The target was Armadillo repeat-containing protein 8 from Rotaria magnacalcarata.

Target sequence: MNYCISMLDHRETIIAKRTLLSTLCHCAYNIDMIVYMKNNLLLKRLLLKMSEPDDSEISFNSYRILAIIMNEEDIKTSANGCKIVSLFYIYFISMIDDSIQIMALDSLLHSLKSLVQHEQIKIELINKETIPLLIRCVIEANFQKTKIQQYALATSLTLSFNDEALKVLEKDVNFMNHLKVLENSTEENIQRAANHLL

Starting minibinder: PTLKEMLEELERKGPEASEDEHFEAIVESGKMLEAGKVSLEEVEKFIKKVVKVFKENTDNKEDLKDLKTQADIYIKGLKIRFGNN

Folding the sequences together gives this model.
């Protein structure tokens, strides 16, 4: 871990940075690695710097990690929460209807699931009308029993603790009817999330 | 391209393939795994072969250590995300 972070500061080429960021993104699926990254101030600074470059892969992967490791203070500072949500929305709309880019949607939603725990992020997601996209990931046939569905459902559950978001979710008849089907899912994480939402 | 085609390209170039071209192949194999096109086992074997090809074609021990270290860490990252943990 320290090697990847140290080398990220010293690497000048795009492909070297892509390689190191990809490694960090894969490590962000482990809680012990996430805790280590959250405690590394240099990493947060480097990721914020790299989220603005002209390379879309570097920018996207930097935001994926930031979404997982930023705390409440980080999100409030310098409109970071609004900026991350705006970029995630742009990526979400581009991925959900594209037969090739949809393959990265589970990666986006893995990060969004973590980011949505912050109340300011819930407000931003409502304002960007992101909830209809989450509903599509839960109910559409091509997402059933996928990580995309699982993460979208978990994100929706966390969102539902905000009263405004809950109203949007409850008004969608198709979403509510589909939750009744998912309540009987053989996939334990999906079944539990659907049951809590109902 | 396939994992086999990427490896053959690096082998064809031999000493003319840069360290960055080897990183490029490694990252591309990870993207293929993310897309479900290849297995974790196939990608791990591929990455180890990429390092072996670079070892056979470079005299720069510092560059070899760098590629090997980053490849080993990249494989560990893939196992964290895509392993049976």
């Amino acid at each position: 871990m320290n090697y990847c972070i140290s080398m990220l500061d010293h690497r000048e080429t795009i492909i070297a940075k892509r390689t190191l960021l990809s490694t960090l993104c894969h490590c962000a699926y482990n809680i012990d690695m996430i805790v280590y990254m959250k405690n590394n101030l240099l990493l947060k600074r480097l990721l914020l710097k790299m989220s603005e470059p002209d390379d879309s892969e570097i920018s996207f992967n930097s935001y994926r990690i930031l979404a997982i490791i930023m705390n409440e203070e980080d999100i409030k500072t310098s409109a970071n929460g609004c900026k991350i949500v705006s970029l995630f929305y742009i990526y979400f709309i581009s991925m959900i209807d594209d037969s090739i880019q949809i393959m990265a949607l589970d990666s986006l939603l893995h990060s969004l699931k973590s980011l949505v725990q912050h109340e300011q992020i819930k407000i931003e997601l409502i304002n960007k009308e992101t909830i209809p996209l989450l509903i599509r990931c839960v109910i559409e046939a091509n997402f059933q029993k996928t990580k995309i569905q699982q993460y979208a459902l978990a994100t929706s559950l966390t969102l539902s603790f905000n009263d405004e978001a809950l109203k949007v979710l409850e008004k969608d008849v198709n979403f509510m009817n589909h939750l009744k089907v998912l309540e009987n899912s053989t996939e334990e994480n999906i079944q539990r999330a659907a049951n809590h939402l109902l | 391209p396939t994992l086999k085609e990427m490896l053959e390209e690096l082998e064809r170039k031999g000493p003319e393939a840069s360290e960055d071209e080897h990183f490029e192949a490694i990252v591309e194999s990870g993207k293929m795994l993310e897309a479900g096109k290849v297995s974790l086992e196939e990608v791990e074997k591929f990455i180890k072969k990429v390092v072996k090809v670079f070892k056979e074609n470079t005299d720069n021990k510092e560059d070899l250590k760098d590629l090997k270290t980053q490849a080993d860490i990249y494989i560990k990252g893939l196992k964290i995300r895509f392993g049976n943990n």

All structures and binding effects described here came from computation rather than measurement.

## Mutant 1

The D20W/F23Y/L78I change was predicted to hurt binding, so the starting design remained the template, meaning the best design so far. On binder helix 2, Tyr23 added contact with target Ile15, but Trp20 gave up the aspartate's hydrogen bond to target Thr13. On helix 4, Ile78 still met target His26, while Asp66 lost its hydrogen bond to target Tyr3. The polar losses may have outweighed the added packing.

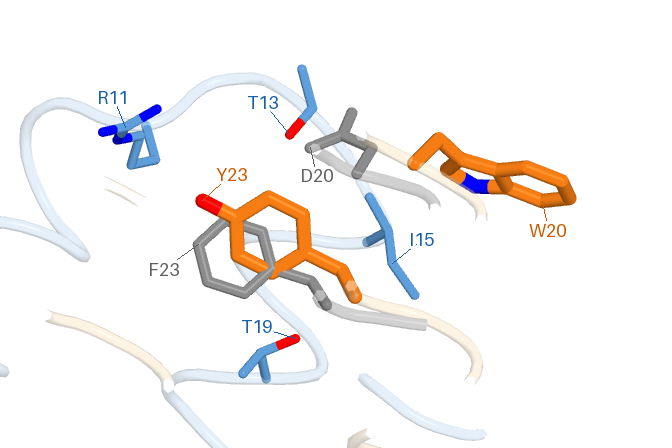
F23Y and D20W near target Arg11, Thr13, Ile15 and Thr19, with old side chains gray, new ones orange and target residues blue. In every panel, a dashed line is a polar contact in that particular model; the description keeps to bonds found in a majority of the models.

## Mutant 2

Relative to the template, T69A/I73L was predicted to bind better, and both substitutions were carried forward. On helix 4, Ala69 kept threonine's contact with target Tyr3. Leu73 stayed against target Cys4 but exchanged Tyr3 for Met1 and Thr23. Leucine branches farther from the backbone than isoleucine, which may have suited this patch enough to offset binder Tyr74 losing its hydrogen bond to target Ser22.

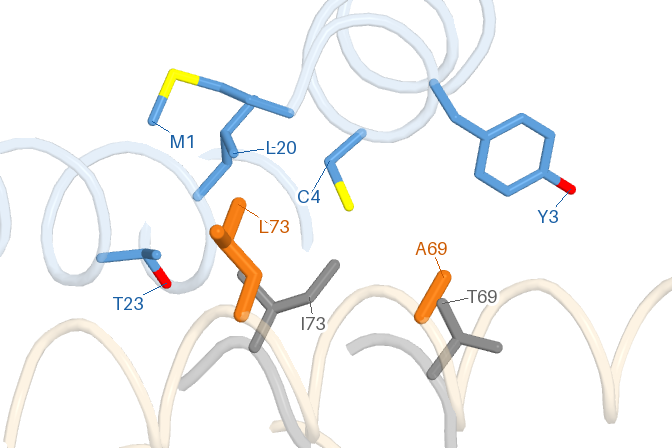
I73L and T69A near target Met1, Tyr3, Cys4 and Thr23.

## Mutant 3

Swapping in V27L/E62K was predicted to give a stronger binder, which became the template. On helix 2, Leu27 kept valine's contact with target Thr19 and also reached Arg18, whose aliphatic stem offers a surface for hydrophobic packing. Lys62 on helix 4 grazed target Tyr3, where glutamate had made no steady contact. Neither substitution was tested alone.

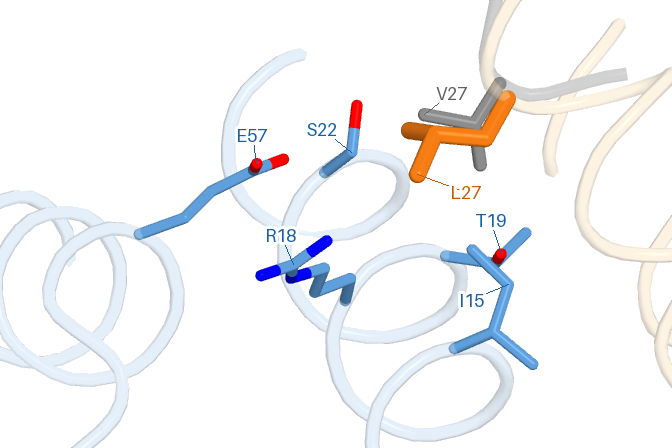
V27L near target Arg18 and Thr19.

## Mutant 4

As a variant of the template, E34P/L73I was a far weaker predicted binder and was dropped. Binder Glu34 had rested against target His26, and Leu73 against target Met1, Cys4, Thr23 and Cys27, but the mutant could not be placed reliably. Isoleucine had been tolerated in the starting design, so proline disrupting helix 2 seemed the likelier cause.

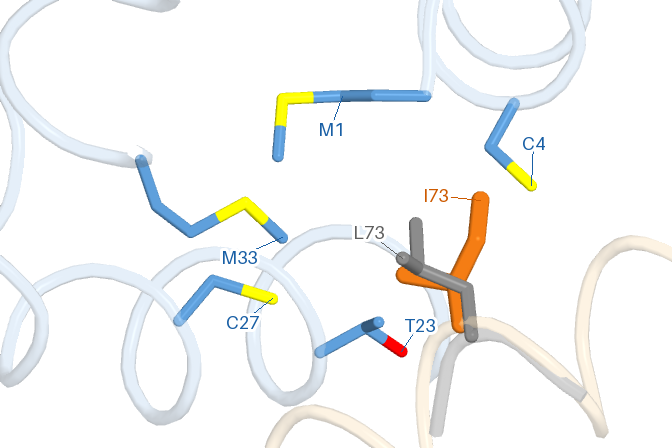
L73I, laid onto the template's pose, near target Met1, Cys4, Thr23 and Cys27.

## Mutant 5

The computed affinity of E34Q/K76I/G77H came out far behind the template's, and no dependable binding mode emerged. In the template, Glu34 had met target His26, Lys76 had met target Met33, and Gly77 had just brushed target His26 and Cys27. A histidine ring in place of glycine may have crowded that face of helix 4.

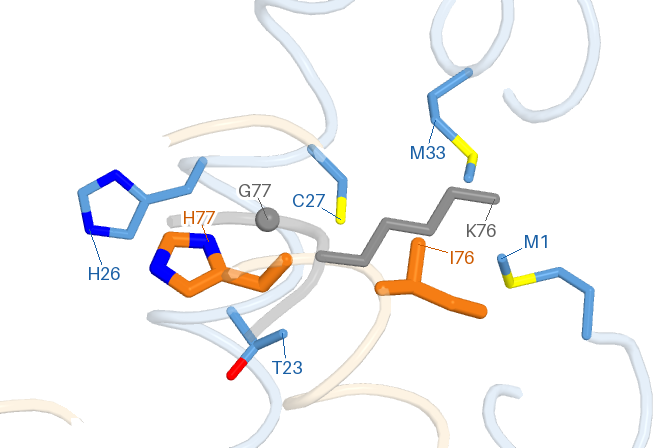
G77H and K76I near target His26, Cys27 and Met33.

## Mutant 6

The L27R/K62M/D66L mutant was expected to bind much less avidly than the template. Binder Arg27 gained a salt bridge to target Glu57 but brought positive charge close to target Arg18. Leu66 lost the aspartate's hydrogen bond to target Tyr3 and salt bridge to Arg11, while binder position 62 stayed marginal. Repulsion and lost polar contacts could both have contributed.

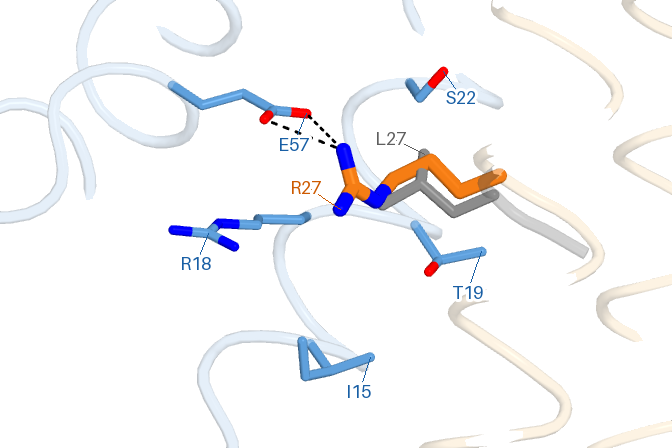
L27R near target Arg18, Thr19, Ser22 and Glu57.

## Mutant 7

The F23L/G77A/R81Q change was modelled as roughly neutral for binding and was not kept. Ala77 sat against target Thr23 and His26, giving more contact than glycine had. However, Leu23 traded target Thr19 for Ala16, and Gln81 on helix 4 kept a hydrogen bond to target His26 but lost the one to Ser107. Removing positive charge near target Arg64 may have helped balance those losses.

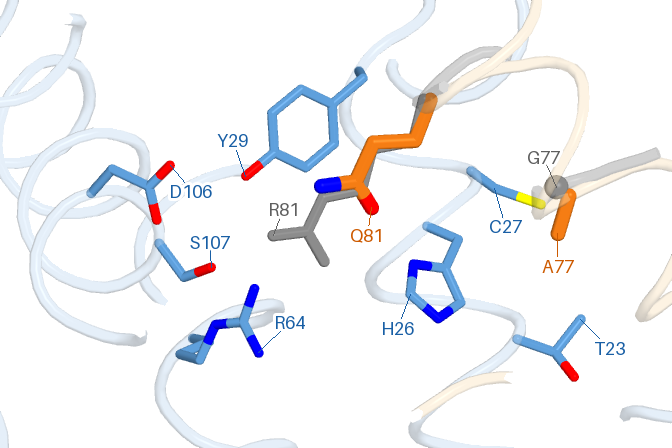
R81Q and G77A near target Thr23, His26, Arg64 and Ser107.

## Mutant 8

D66Y/Q70M was expected to bind about the same as the template, which stayed in place. Binder Tyr66 lay against target Met7 and Arg11 without the aspartate's polar bonds. Met70 on helix 4 lost glutamine's hydrogen bond to target Thr23 but added contact with Cys4. Binder Asp63 took over the salt bridge to target Arg11, possibly compensating.

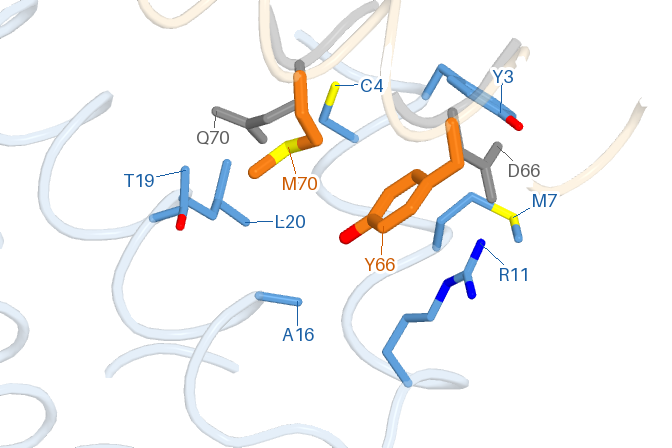
Q70M and D66Y near target Cys4, Met7, Arg11, Thr19 and Leu20.

## Mutant 9

Swapping in L73F/R81Y left an about equally good predicted binder, so neither substitution was adopted. Phe73 kept leucine's contacts and added target Leu20 and Leu24. Tyr81 stayed against target His26 and Tyr29 but lacked arginine's hydrogen bonds, and binder Tyr74 lost touch with target Ser22. The gains and losses may have cancelled.

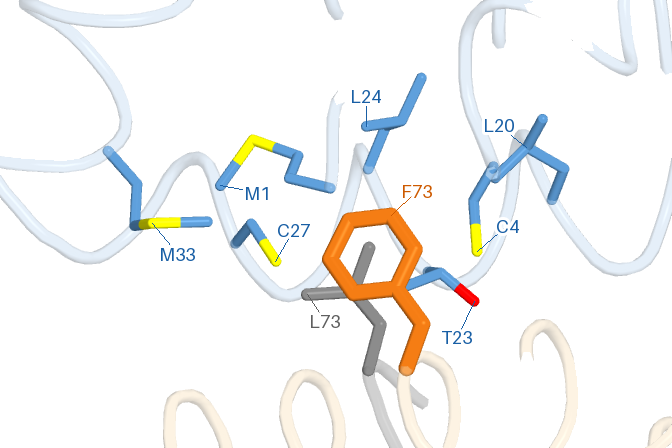
L73F near target Met1, Cys4, Leu20, Thr23, Leu24 and Cys27.

## Mutant 10

As a variant of the template, Q70Y/R81M was computed to be a much weaker binder. Tyr70 hydrogen-bonded to the backbone of target Thr19 instead of to Thr23, and Met81 lost the hydrogen bonds to target His26 and Ser107. Similar losses had been tolerated in mutants 8 and 9, so the contacts did not explain the size of the drop.

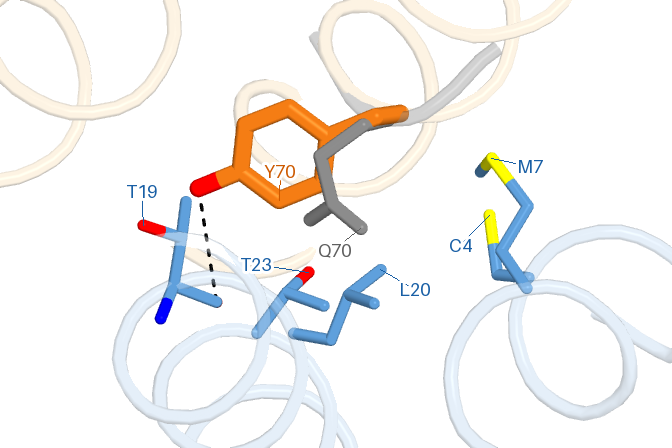
Q70Y near target Thr19, Leu20 and Thr23.

## Mutant 11

Set against the template, the predicted affinity of K31Q/E34R came out far behind, with no trustworthy placement on the target. Glutamine could not reproduce the salt bridge from Lys31 on helix 2 to target Glu57, and Arg34 reversed the charge that had been beside target His26. Either could have mattered.

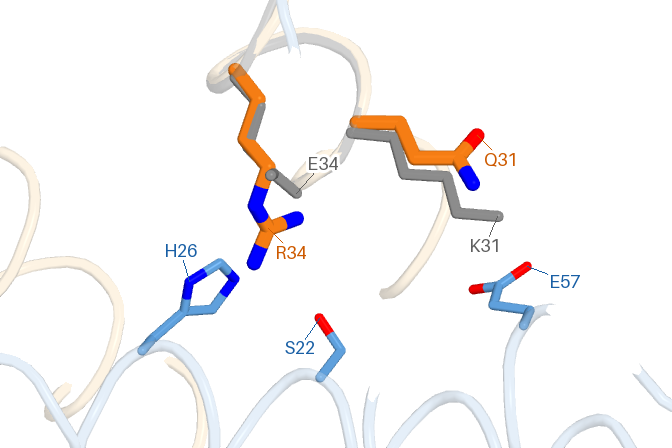
E34R and K31Q, laid onto the template's pose, near target Ser22, His26 and Glu57.

## Mutant 12

The E19V/E24L/Y74H mutant was predicted to bind more avidly than the template and replaced it. On helix 4, His74 hydrogen-bonded to target Thr23, whereas tyrosine had bonded to Ser22 in the outgoing template. On helix 2, Val19 lost glutamate's salt bridge to target Arg11, which paired with binder Asp63 instead, and Leu24 only skimmed target Ile15 and Thr19. The rearranged polar contacts might explain the gain, but no single substitution could be credited.

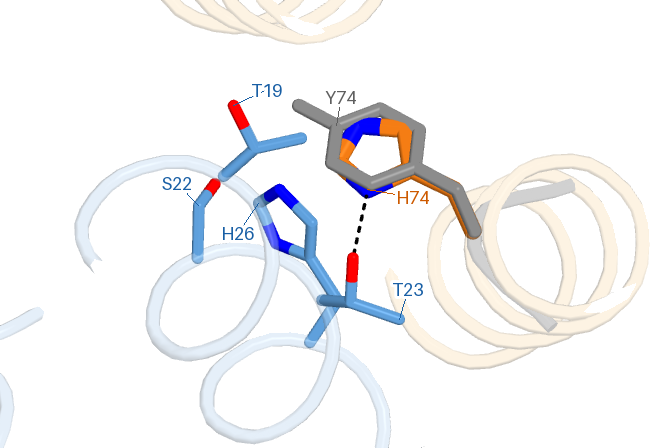
Y74H near target Thr19, Ser22, Thr23 and His26.

## Mutant 13

The D20E/Q70S change was about neutral for predicted binding and was set aside. Binder Glu20 exchanged a hydrogen bond to target Thr13 for a salt bridge to Arg11. That may have compensated for the shorter Ser70, which lost the hydrogen bond to target Thr23 and made only glancing contacts.

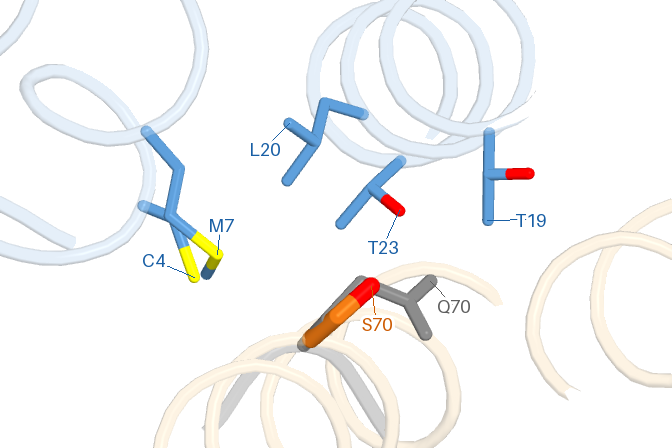
Q70S near target Cys4, Met7, Thr19, Leu20 and Thr23.

## Mutant 14

Relative to the template, F23Y/D66N was modelled as binding about the same and was not carried forward. Tyr23 preserved phenylalanine's contacts with target Ala16 and Thr19, and Asn66 retained the hydrogen bond to target Tyr3. Binder positions 63 and 66 lost their salt bridges to target Arg11, perhaps offset by a new one from binder Arg81 to target Asp106.

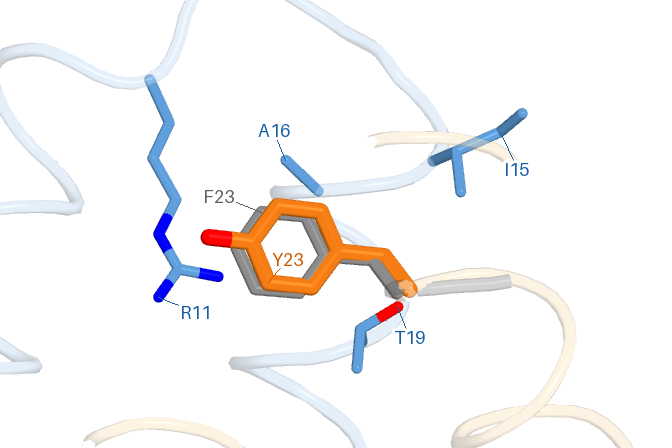
F23Y near target Arg11, Ile15, Ala16 and Thr19.

## Mutant 15

Swapping in L27V/Q70H/L73A was expected to leave a far weaker binder than the template. Val27 no longer reached target Arg18, and Ala73 scarcely met the patch that leucine had covered. His70 kept glutamine's contacts and added a hydrogen bond to the backbone of target Thr19. Lost hydrophobic packing therefore seemed a plausible cause, although the new ring could also have contributed.

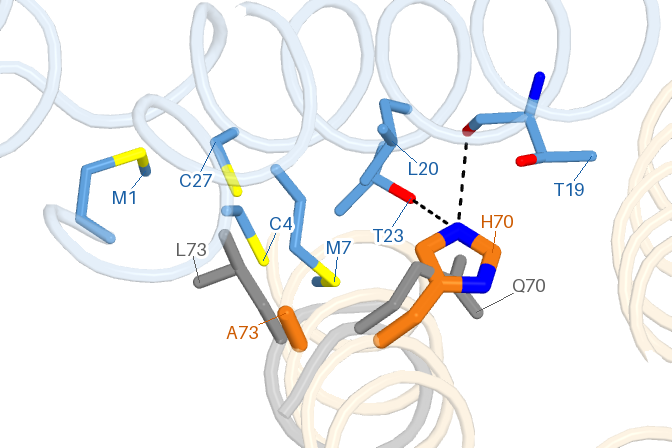
Q70H and L73A near target Met1, Cys4, Thr19, Thr23 and Cys27.

## Mutant 16

As a variant of the template, K62V/D66E/L73K was a far weaker predicted binder, and its position on the target was uncertain. Binder Lys62 had been peripheral, but Glu66 lengthened a side chain that had bonded to target Tyr3 and Arg11. Lys73 put a charge where leucine had met the largely nonpolar patch around target Met1, Cys4 and Cys27, which was plausibly costly.

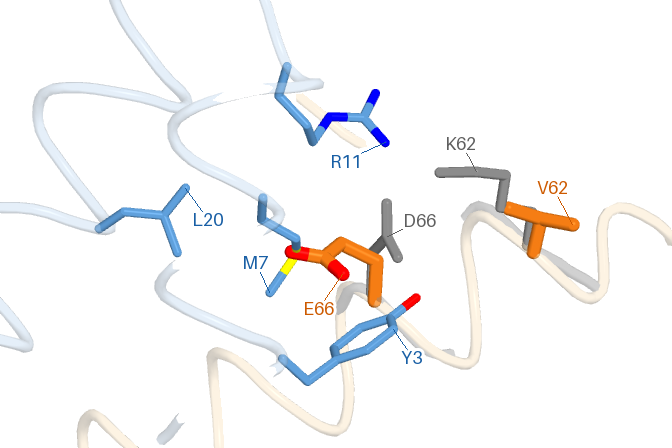
D66E and K62V, laid onto the template's pose, near target Tyr3, Met7 and Arg11.

## What the predictions favored

Mutant 12 was the best design overall, with a confidently modelled interface and far better predicted binding than the start. It carried E19V, E24L, V27L, E62K, T69A, I73L and Y74H.

Final sequence: PTLKEMLEELERKGPEASVDEHFLAILESGKMLEAGKVSLEEVEKFIKKVVKVFKENTDNKKDLKDLKAQADLHIKGLKIRFGNN

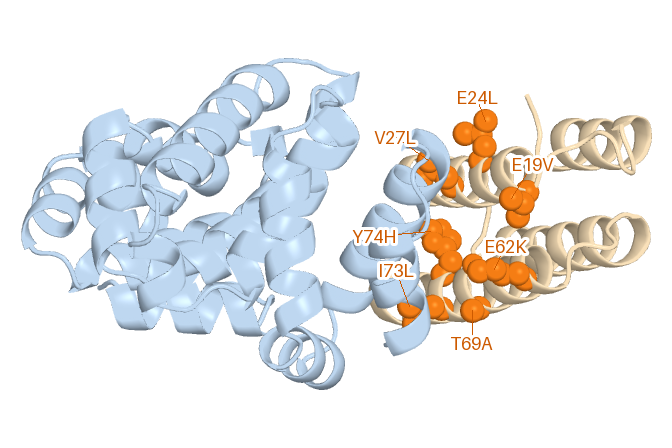
The final complex, with the target pale blue, the binder pale orange and side chains that differ from the start as orange spheres.

Binder helices 2 and 4 carried the interface. The predictions favored substantial hydrophobic side chains at position 27, against target Arg18 and Thr19, and at 73, against target Met1, Cys4, Thr23 and Cys27. Leucine suited both, and phenylalanine was tolerated at 73. Binder Phe23 and Ile80 supplied further packing.

Polar groups surrounded that core: binder Asp20 paired with target Thr13, Lys31 with target Glu57, Asp66 with target Tyr3 and Arg11, Gln70 and His74 with target Thr23, and Arg81 with target His26 and Ser107. Positions 66, 70 and 81 accepted some replacements when other contacts appeared.

Substitutions always came in groups, so the warnings remained inferences. The predictions disfavored mutants with arginine at binder position 27, alanine or lysine at 73, an aromatic ring at 70 or 77, or any tested replacement of Glu34.